The target is gamma-glutamylcyclotransferase from Alphaproteobacteria.

Target sequence: MTSDVDPERVILLFSYGTLQDPAVQLACFGRLLTGEPDTVAGYRRGTITIVEAGAPDPATYPILDASDDANDRVAGVVLTLDQAGLARADDYEGPEYRRVRVRTQSGRDAWVYIRA

Starting nanobody, numbered sequentially rather than by an antibody scheme: QVQLQESGGGLVQAGGSLRLSCAASGRTLSRAFLGWFRQAPGKEREFVATIRWSGGNAYYTDSVKGRFTISRDNAKNTVYLQMNSLKPDDTAVYYCAAAFGRPGSLTSESSWHYWGQGTQVTVSS

Modelled complex:
Amino acid sequence: MTSDVDPERVILLFSYGTLQDPAVQLACFGRLLTGEPDTVAGYRRGTITIVEAGAPDPATYPILDASDDANDRVAGVVLTLDQAGLARADDYEGPEYRRVRVRTQSGRDAWVYIRA
Amino acid sequence: QVQLQESGGGLVQAGGSLRLSCAASGRTLSRAFLGWFRQAPGKEREFVATIRWSGGNAYYTDSVKGRFTISRDNAKNTVYLQMNSLKPDDTAVYYCAAAFGRPGSLTSESSWHYWGQGTQVTVSS
């Protein structure tokens, strides 16, 4: 699936959370992002409770942990970004998450945010 | 605590312009979304526009695209809504709002943590 023509110009991000929202995409990236449904194996979906700086109450978000069960799967959407978009996604997701590379069920090489 | 104070509302003829201001105080706005909602008589409060404080990108409801511009001034901790080509249907109380963190839906008022008191905009035909 990977093209040698210019792989750095196309960055894939597997999203299972709020980056899928169109208003969030426009406010964070300045454009809507192309998205394709997909899955990632070897991770399990859980929740994290975060006291966001500035927010009055804790909020609960989805989060992934690596799983010992290769059959565990997470549904989401693969978003297409550029390098600037990836930096903005890092800013949006914050310090509770870190990015790792995964191969999706459909064979795409993508980033995903997991527990930091 | 964040306090939001709107100003700049008033009466204007159809086709005219107004600029609303919203001064924020009490906390830094890094990683915040600032936005405007409006409420016309007898209607629910509806989303108008938002800006990501970091980066300054904006999103607008369809009915105001091309006529309204949201912007911010980092030094003054202030968000603006420039409203051009105003129509009678734009008549409403306009509210400034702030959301922190990772909101799931910016068009839903339940995602927004802090609200101003509102400023009346009246567009006469």

Every structure and effect described here comes from computational prediction, and no binding has been measured.

## Design 1: S105R

What happens when S105R puts an arginine into the binder's CDR3 loop?

Computed binding goes up. Both the old serine and the new arginine only graze the target's D21, so the contacts do not explain the gain, although a positive charge near that aspartate may be favorable. S105R is carried forward in the best design so far.

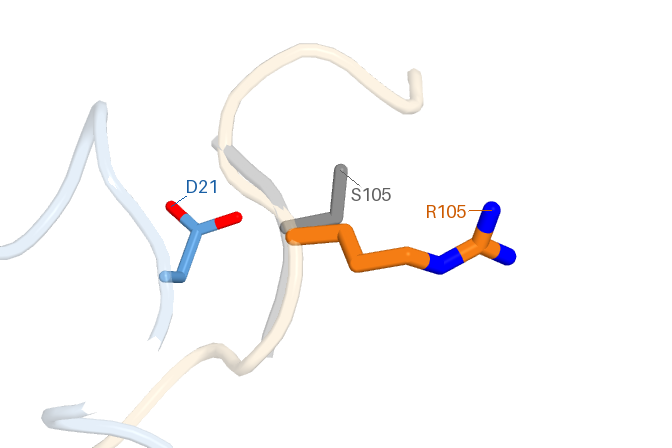
S105R beside the target's D21, with the old side chain in gray, the new one in orange and target residues in blue. Only one of the repeated predictions is pictured each time, with dashes for its possible hydrogen bonds; the text counts only contacts that most of the models share.

## Design 2: R52L

Can leucine stand in for arginine in CDR2, as R52L?

The change is predicted to weaken binding. The binder's R52 rests against target residues A27 and C28 and forms a salt bridge with D91. Leucine loses the bridge and hardly reaches A27 and C28, while the binder's F33 also loses touch with C28. A shorter, branched side chain probably fills this space poorly, and R52 stays.

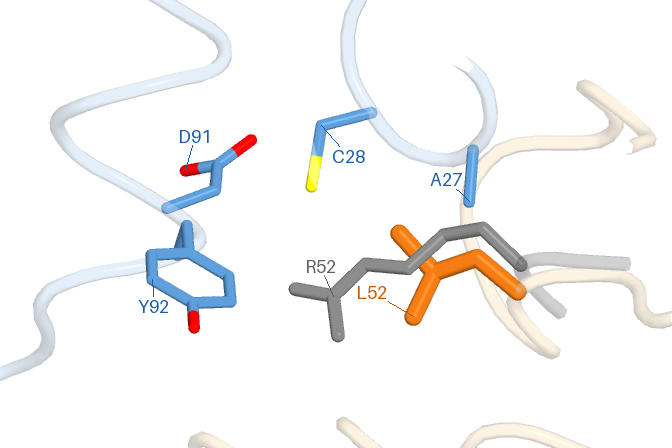
R52L with target residues A27, C28, D91 and Y92.

## Design 3: F33P

How does the nanobody respond to F33P in CDR1?

It becomes a far poorer predicted binder. F33 lies against the target's A27, C28 and Y92, and with proline there the model finds no reliable bound arrangement. Proline removes the aromatic ring and restricts the backbone, and either could be responsible. The change is dropped.

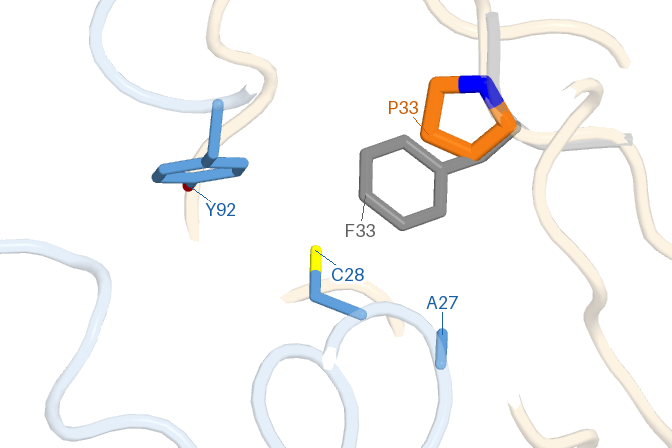
F33P laid onto the earlier design's pose, beside target residues A27, C28 and Y92.

## Design 4: R102D

What does reversing a CDR3 charge with R102D do?

Computed binding goes down sharply. R102 forms salt bridges with the target's E52 and E96, lies against Y61, Y92 and E93, and makes backbone-mediated hydrogen bonds with Y61 and E93. The aspartate variant cannot be placed with confidence. A short, negative side chain is probably repelled by this acidic patch, and the best design so far keeps its arginine.

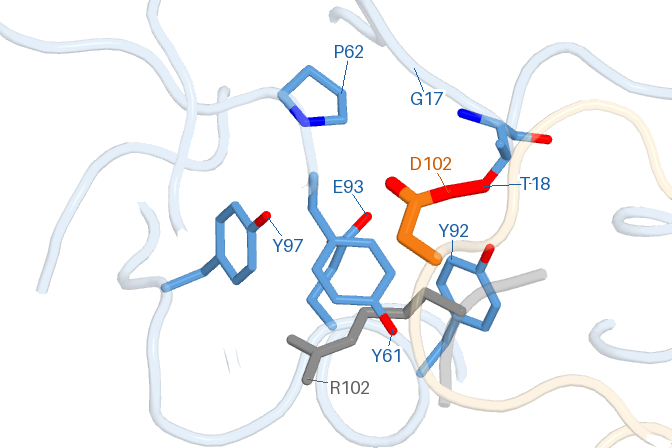
R102D among target residues including Y61, Y92, E93 and Y97.

## Design 5: R102P

How does the uncharged replacement R102P fare?

It is expected to hurt a great deal, and is discarded. No dependable complex emerges, so the reason must be inferred: proline can supply neither arginine's charge toward the target's glutamates nor its reach along Y61 and Y92, and it may also distort the loop.

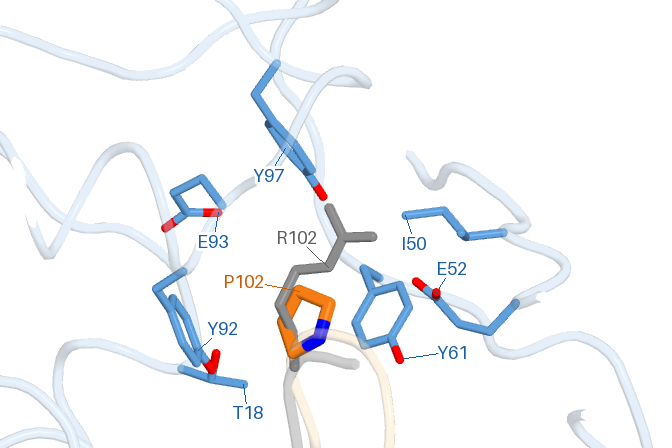
R102P with target residues including E52, Y61, Y92 and E93.

## Design 6: P103T

What follows when P103T removes the neighboring proline?

Computed binding is about the same. The backbone of P103 hydrogen-bonds to the target's Y92, whereas threonine only brushes V24 and Y92. Meanwhile the binder's R102 gains backbone hydrogen bonds to target residues T18 and Y92 and a contact with Y97, which may offset the loss. P103 is retained.

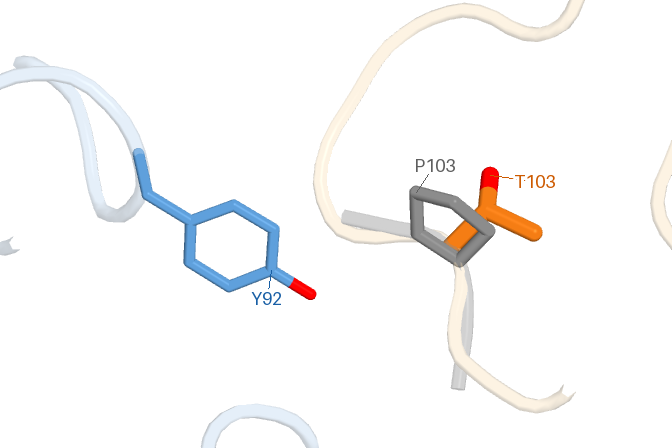
P103T beside the target's Y92.

## Design 7: R31H, N57V, R102H, R105K

What is the joint effect of R31H, N57V, R102H and R105K?

The set is predicted to weaken binding greatly. In the best design so far, R31 hydrogen-bonds to the target backbone at D91 and Y92, N57 meets A27 and G30, R102 engages the acidic patch, and R105 sits near D21. The variant has no trustworthy pose. Putting a shorter, mostly neutral histidine at 102 is a plausible cause, but no change is isolated, and none is kept.

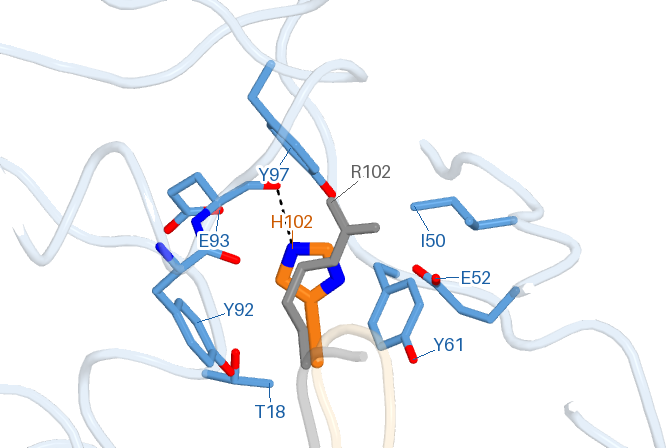
R102H with target residues including E52, Y61, Y92 and E93.

## Design 8: L106Y

Does the CDR3 change L106Y help or hurt?

It is expected to hurt badly. L106 sits against the target's A23 and V24, a small nonpolar patch on a helix that suits an aliphatic side chain. With tyrosine, the model cannot settle on a complex, perhaps because the larger ring and its hydroxyl do not fit there. Leucine stays.

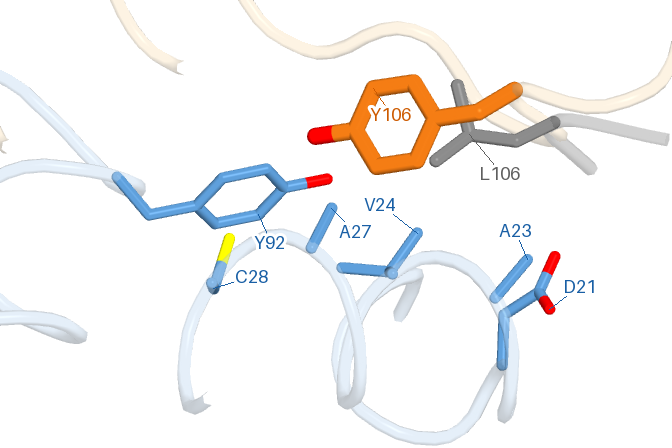
L106Y with target residues including D21, A23, V24 and A27.

## Design 9: S30D, N57S, R102P, R105S

Where do S30D, N57S, R102P and R105S together leave the design?

The result is a much poorer predicted binder and is set aside. Beforehand, the binder's S30 has no stable contact, N57 touches the target's A27 and G30, R102 bridges to E52 and E96, and R105 skims D21. Afterward, no placement is convincing. R102P causes a large loss alone and could account for this one, so little can be learned about the other changes.

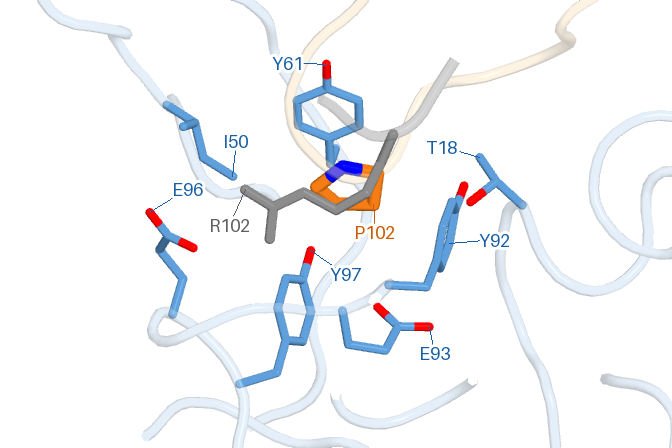
R102P with target residues including Y61, Y92, E93 and E96.

## Design 10: R102K

What if R102K exchanges one positive side chain for another?

This is predicted to strengthen binding. Lysine keeps the backbone hydrogen bond to the target's Y61 and still lies along Y61, Y92 and E93. It trades the salt bridges with E52 and E96 for one with E93, loses the bond to E93's backbone and gains a hydrogen bond to Y97. Elsewhere, the binder's H113 loses contact with the target's A55.

Taken with aspartate and proline, this suggests that the site favors a long, flexible, positive side chain, and that lysine's compact tip fits well near E93 and Y97. R102K joins S105R in the best design so far.

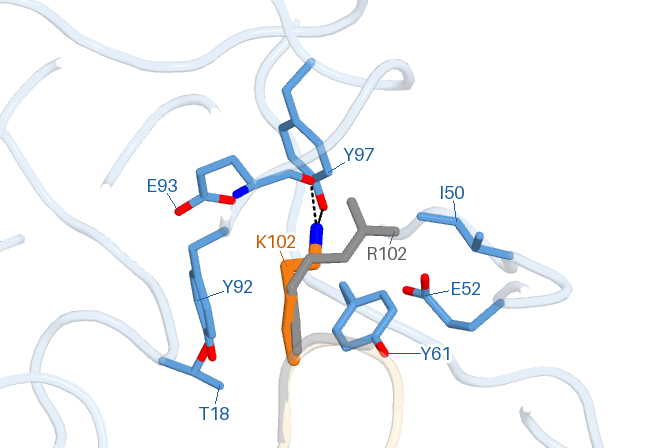
R102K with target residues including E52, Y61, Y92, E93 and Y97.

## Design 11: S30D, R52M, A58V, A99L

What comes of combining S30D, R52M, A58V and A99L?

Computed binding goes up. M52 gives up arginine's salt bridge with the target's D91, but keeps its current contacts with A27 and Y92 and adds C28. The binder's W53 now hydrogen-bonds to D91 and leans on Y92, and its R31 settles against the target's E52, while F33 loses A27 and C28. Binder position 58 still only grazes the target's L26 and A27, and positions 30 and 99 still make no lasting contact.

Unbranched methionine may reach a surface that leucine could not, although the gain cannot be assigned to any single change. All four are carried forward.

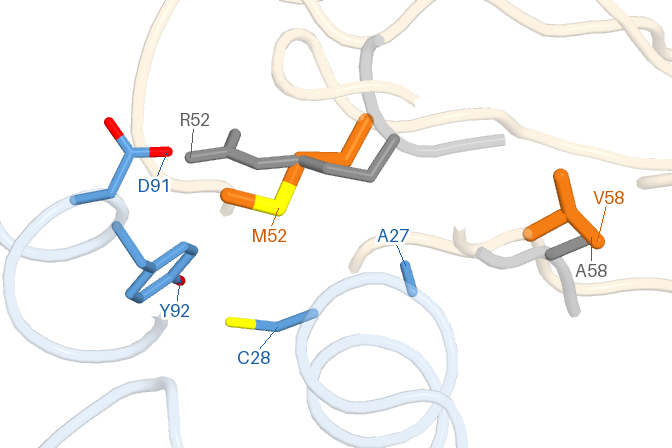
R52M and A58V with target residues A27, C28, D91 and Y92.

## Design 12: G104Y

What does adding an aromatic ring to CDR3 with G104Y do?

Predicted binding is essentially unchanged. Glycine makes only faint contact with the target's T18, while tyrosine rests on T60 and hydrogen-bonds to its backbone. The binder's Y59 and F100 gain contacts with target residues A27 and A53 respectively, and N57 loses A27. The added contacts bring no clear benefit, possibly because glycine's flexibility is lost, and G104 stays.

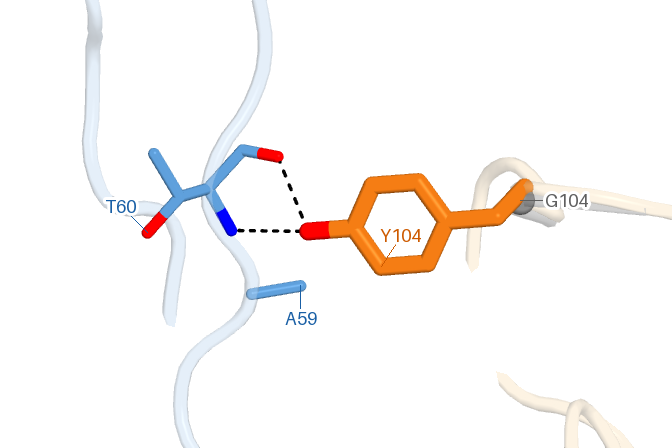
G104Y beside target residues A59 and T60.

## Design 13: F100L

How does F100L, an aromatic-to-aliphatic change in CDR3, turn out?

It gives a poorer predicted binder. Leucine touches the target's G54 and A55 just as phenylalanine does, but the binder's R31 no longer lies against the target's E52, nor K102 against E93. The ring may help hold nearby residues in position, and F100 is kept.

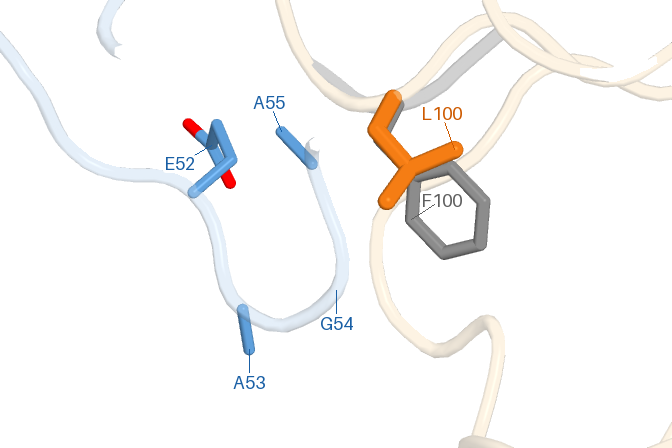
F100L with target residues E52, A53, G54 and A55.

## Design 14: T107N

Does T107N, further along CDR3, shift the prediction?

Computed binding holds roughly level. Threonine only skims the target's A23, and asparagine has no persistent contact, so this exchange of small polar residues at the rim seems to matter little. It is not adopted.

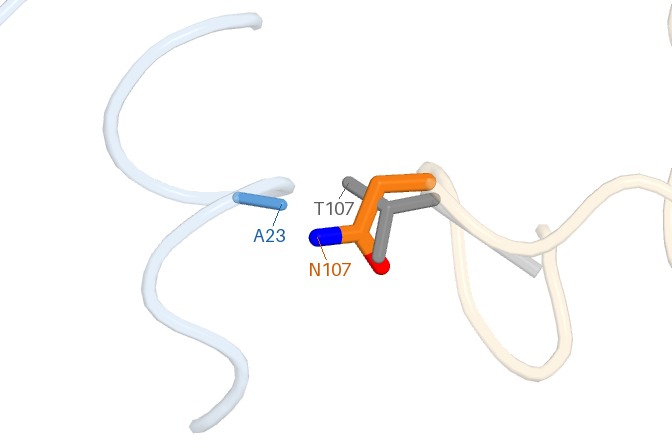
T107N near the target's A23.

## Design 15: R27S, G101M, R105K, T107D

What results from making R27S, G101M, R105K and T107D at once?

Computed binding goes down steeply. The binder's S27 keeps only a trace of arginine's contact with the target's G54, while M101 presses on E52, which glycine merely brushed. K105 remains marginal to the target's D21, and D107 loses the light touch on A23.

The binder's F33 and Y114 gain contacts with the target's A27 and G54 respectively, but R31 and W53 lose their hydrogen bonds to D91, and W53 leaves Y92. Added bulk at 101 might shift the loops, though the other changes could also be responsible. None is carried forward.

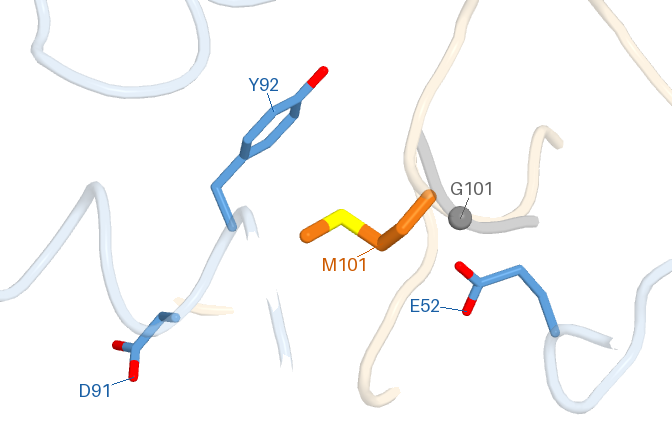
G101M with target residues E52, D91 and Y92.

## Design 16: V58L

What is the effect of lengthening a CDR2 side chain with V58L?

It is predicted to weaken binding severely. Valine and leucine both make only glancing contact with the target's L26 and A27, so the contacts do not explain the loss. V58 stays.

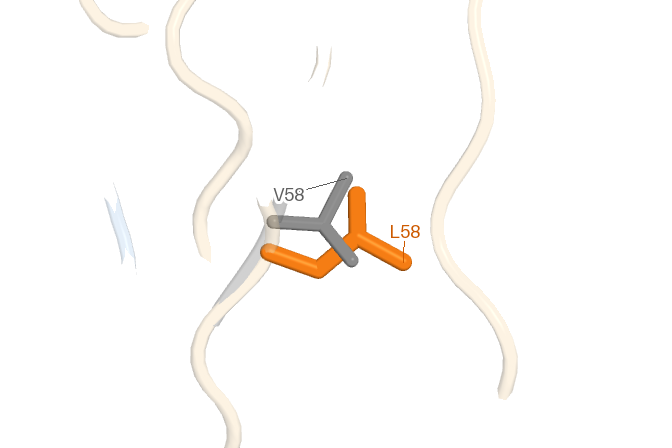
V58L, with no target residue close enough to be drawn.

## The overall best design

Design 11 is the best overall and a far better predicted binder than the starting nanobody. It carries S30D, R52M, A58V, A99L, R102K and S105R, and its interface is modelled with confidence.

Final sequence: QVQLQESGGGLVQAGGSLRLSCAASGRTLDRAFLGWFRQAPGKEREFVATIMWSGGNVYYTDSVKGRFTISRDNAKNTVYLQMNSLKPDDTAVYYCAALFGKPGRLTSESSWHYWGQGTQVTVSS

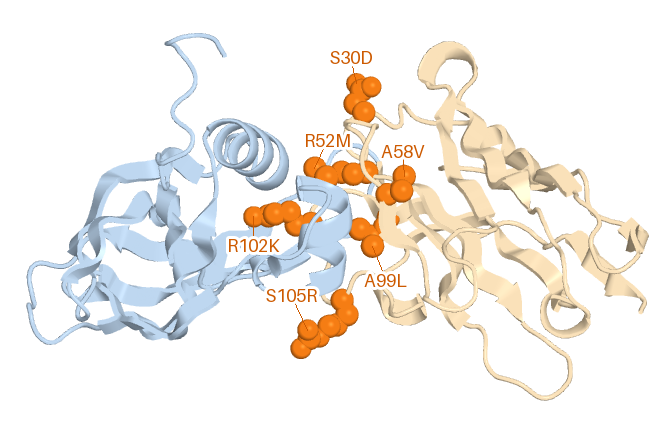
The whole final complex, with the target in pale blue, the binder in pale orange and the side chains that differ from the start as orange spheres.

## What the predictions favor

The predictions favor a long, positive side chain at binder position 102, preferably lysine, lying among the target's Y61, Y92, E93 and Y97. Around the target's Y92, they favor the nonpolar surfaces of the binder's F33, M52 and W53, with R31 and W53 hydrogen-bonding to D91. The support for M52 comes only from a combined change.

On the target's helix from A23 to C28, the binder's aliphatic L106 is preferred to tyrosine, with N57 and Y59 adding contact. Along the target loop from G54 to P56, the binder's aromatic F100 is preferred to leucine and is flanked by R27, H113 and Y114. At the rim, arginine is favored over serine at 105.

The changes to avoid are aspartate or proline at 102, proline at 33, tyrosine at 106, and leucine at 52, 58 or 100. P103T, G104Y and T107N are tolerated but offer no predicted gain.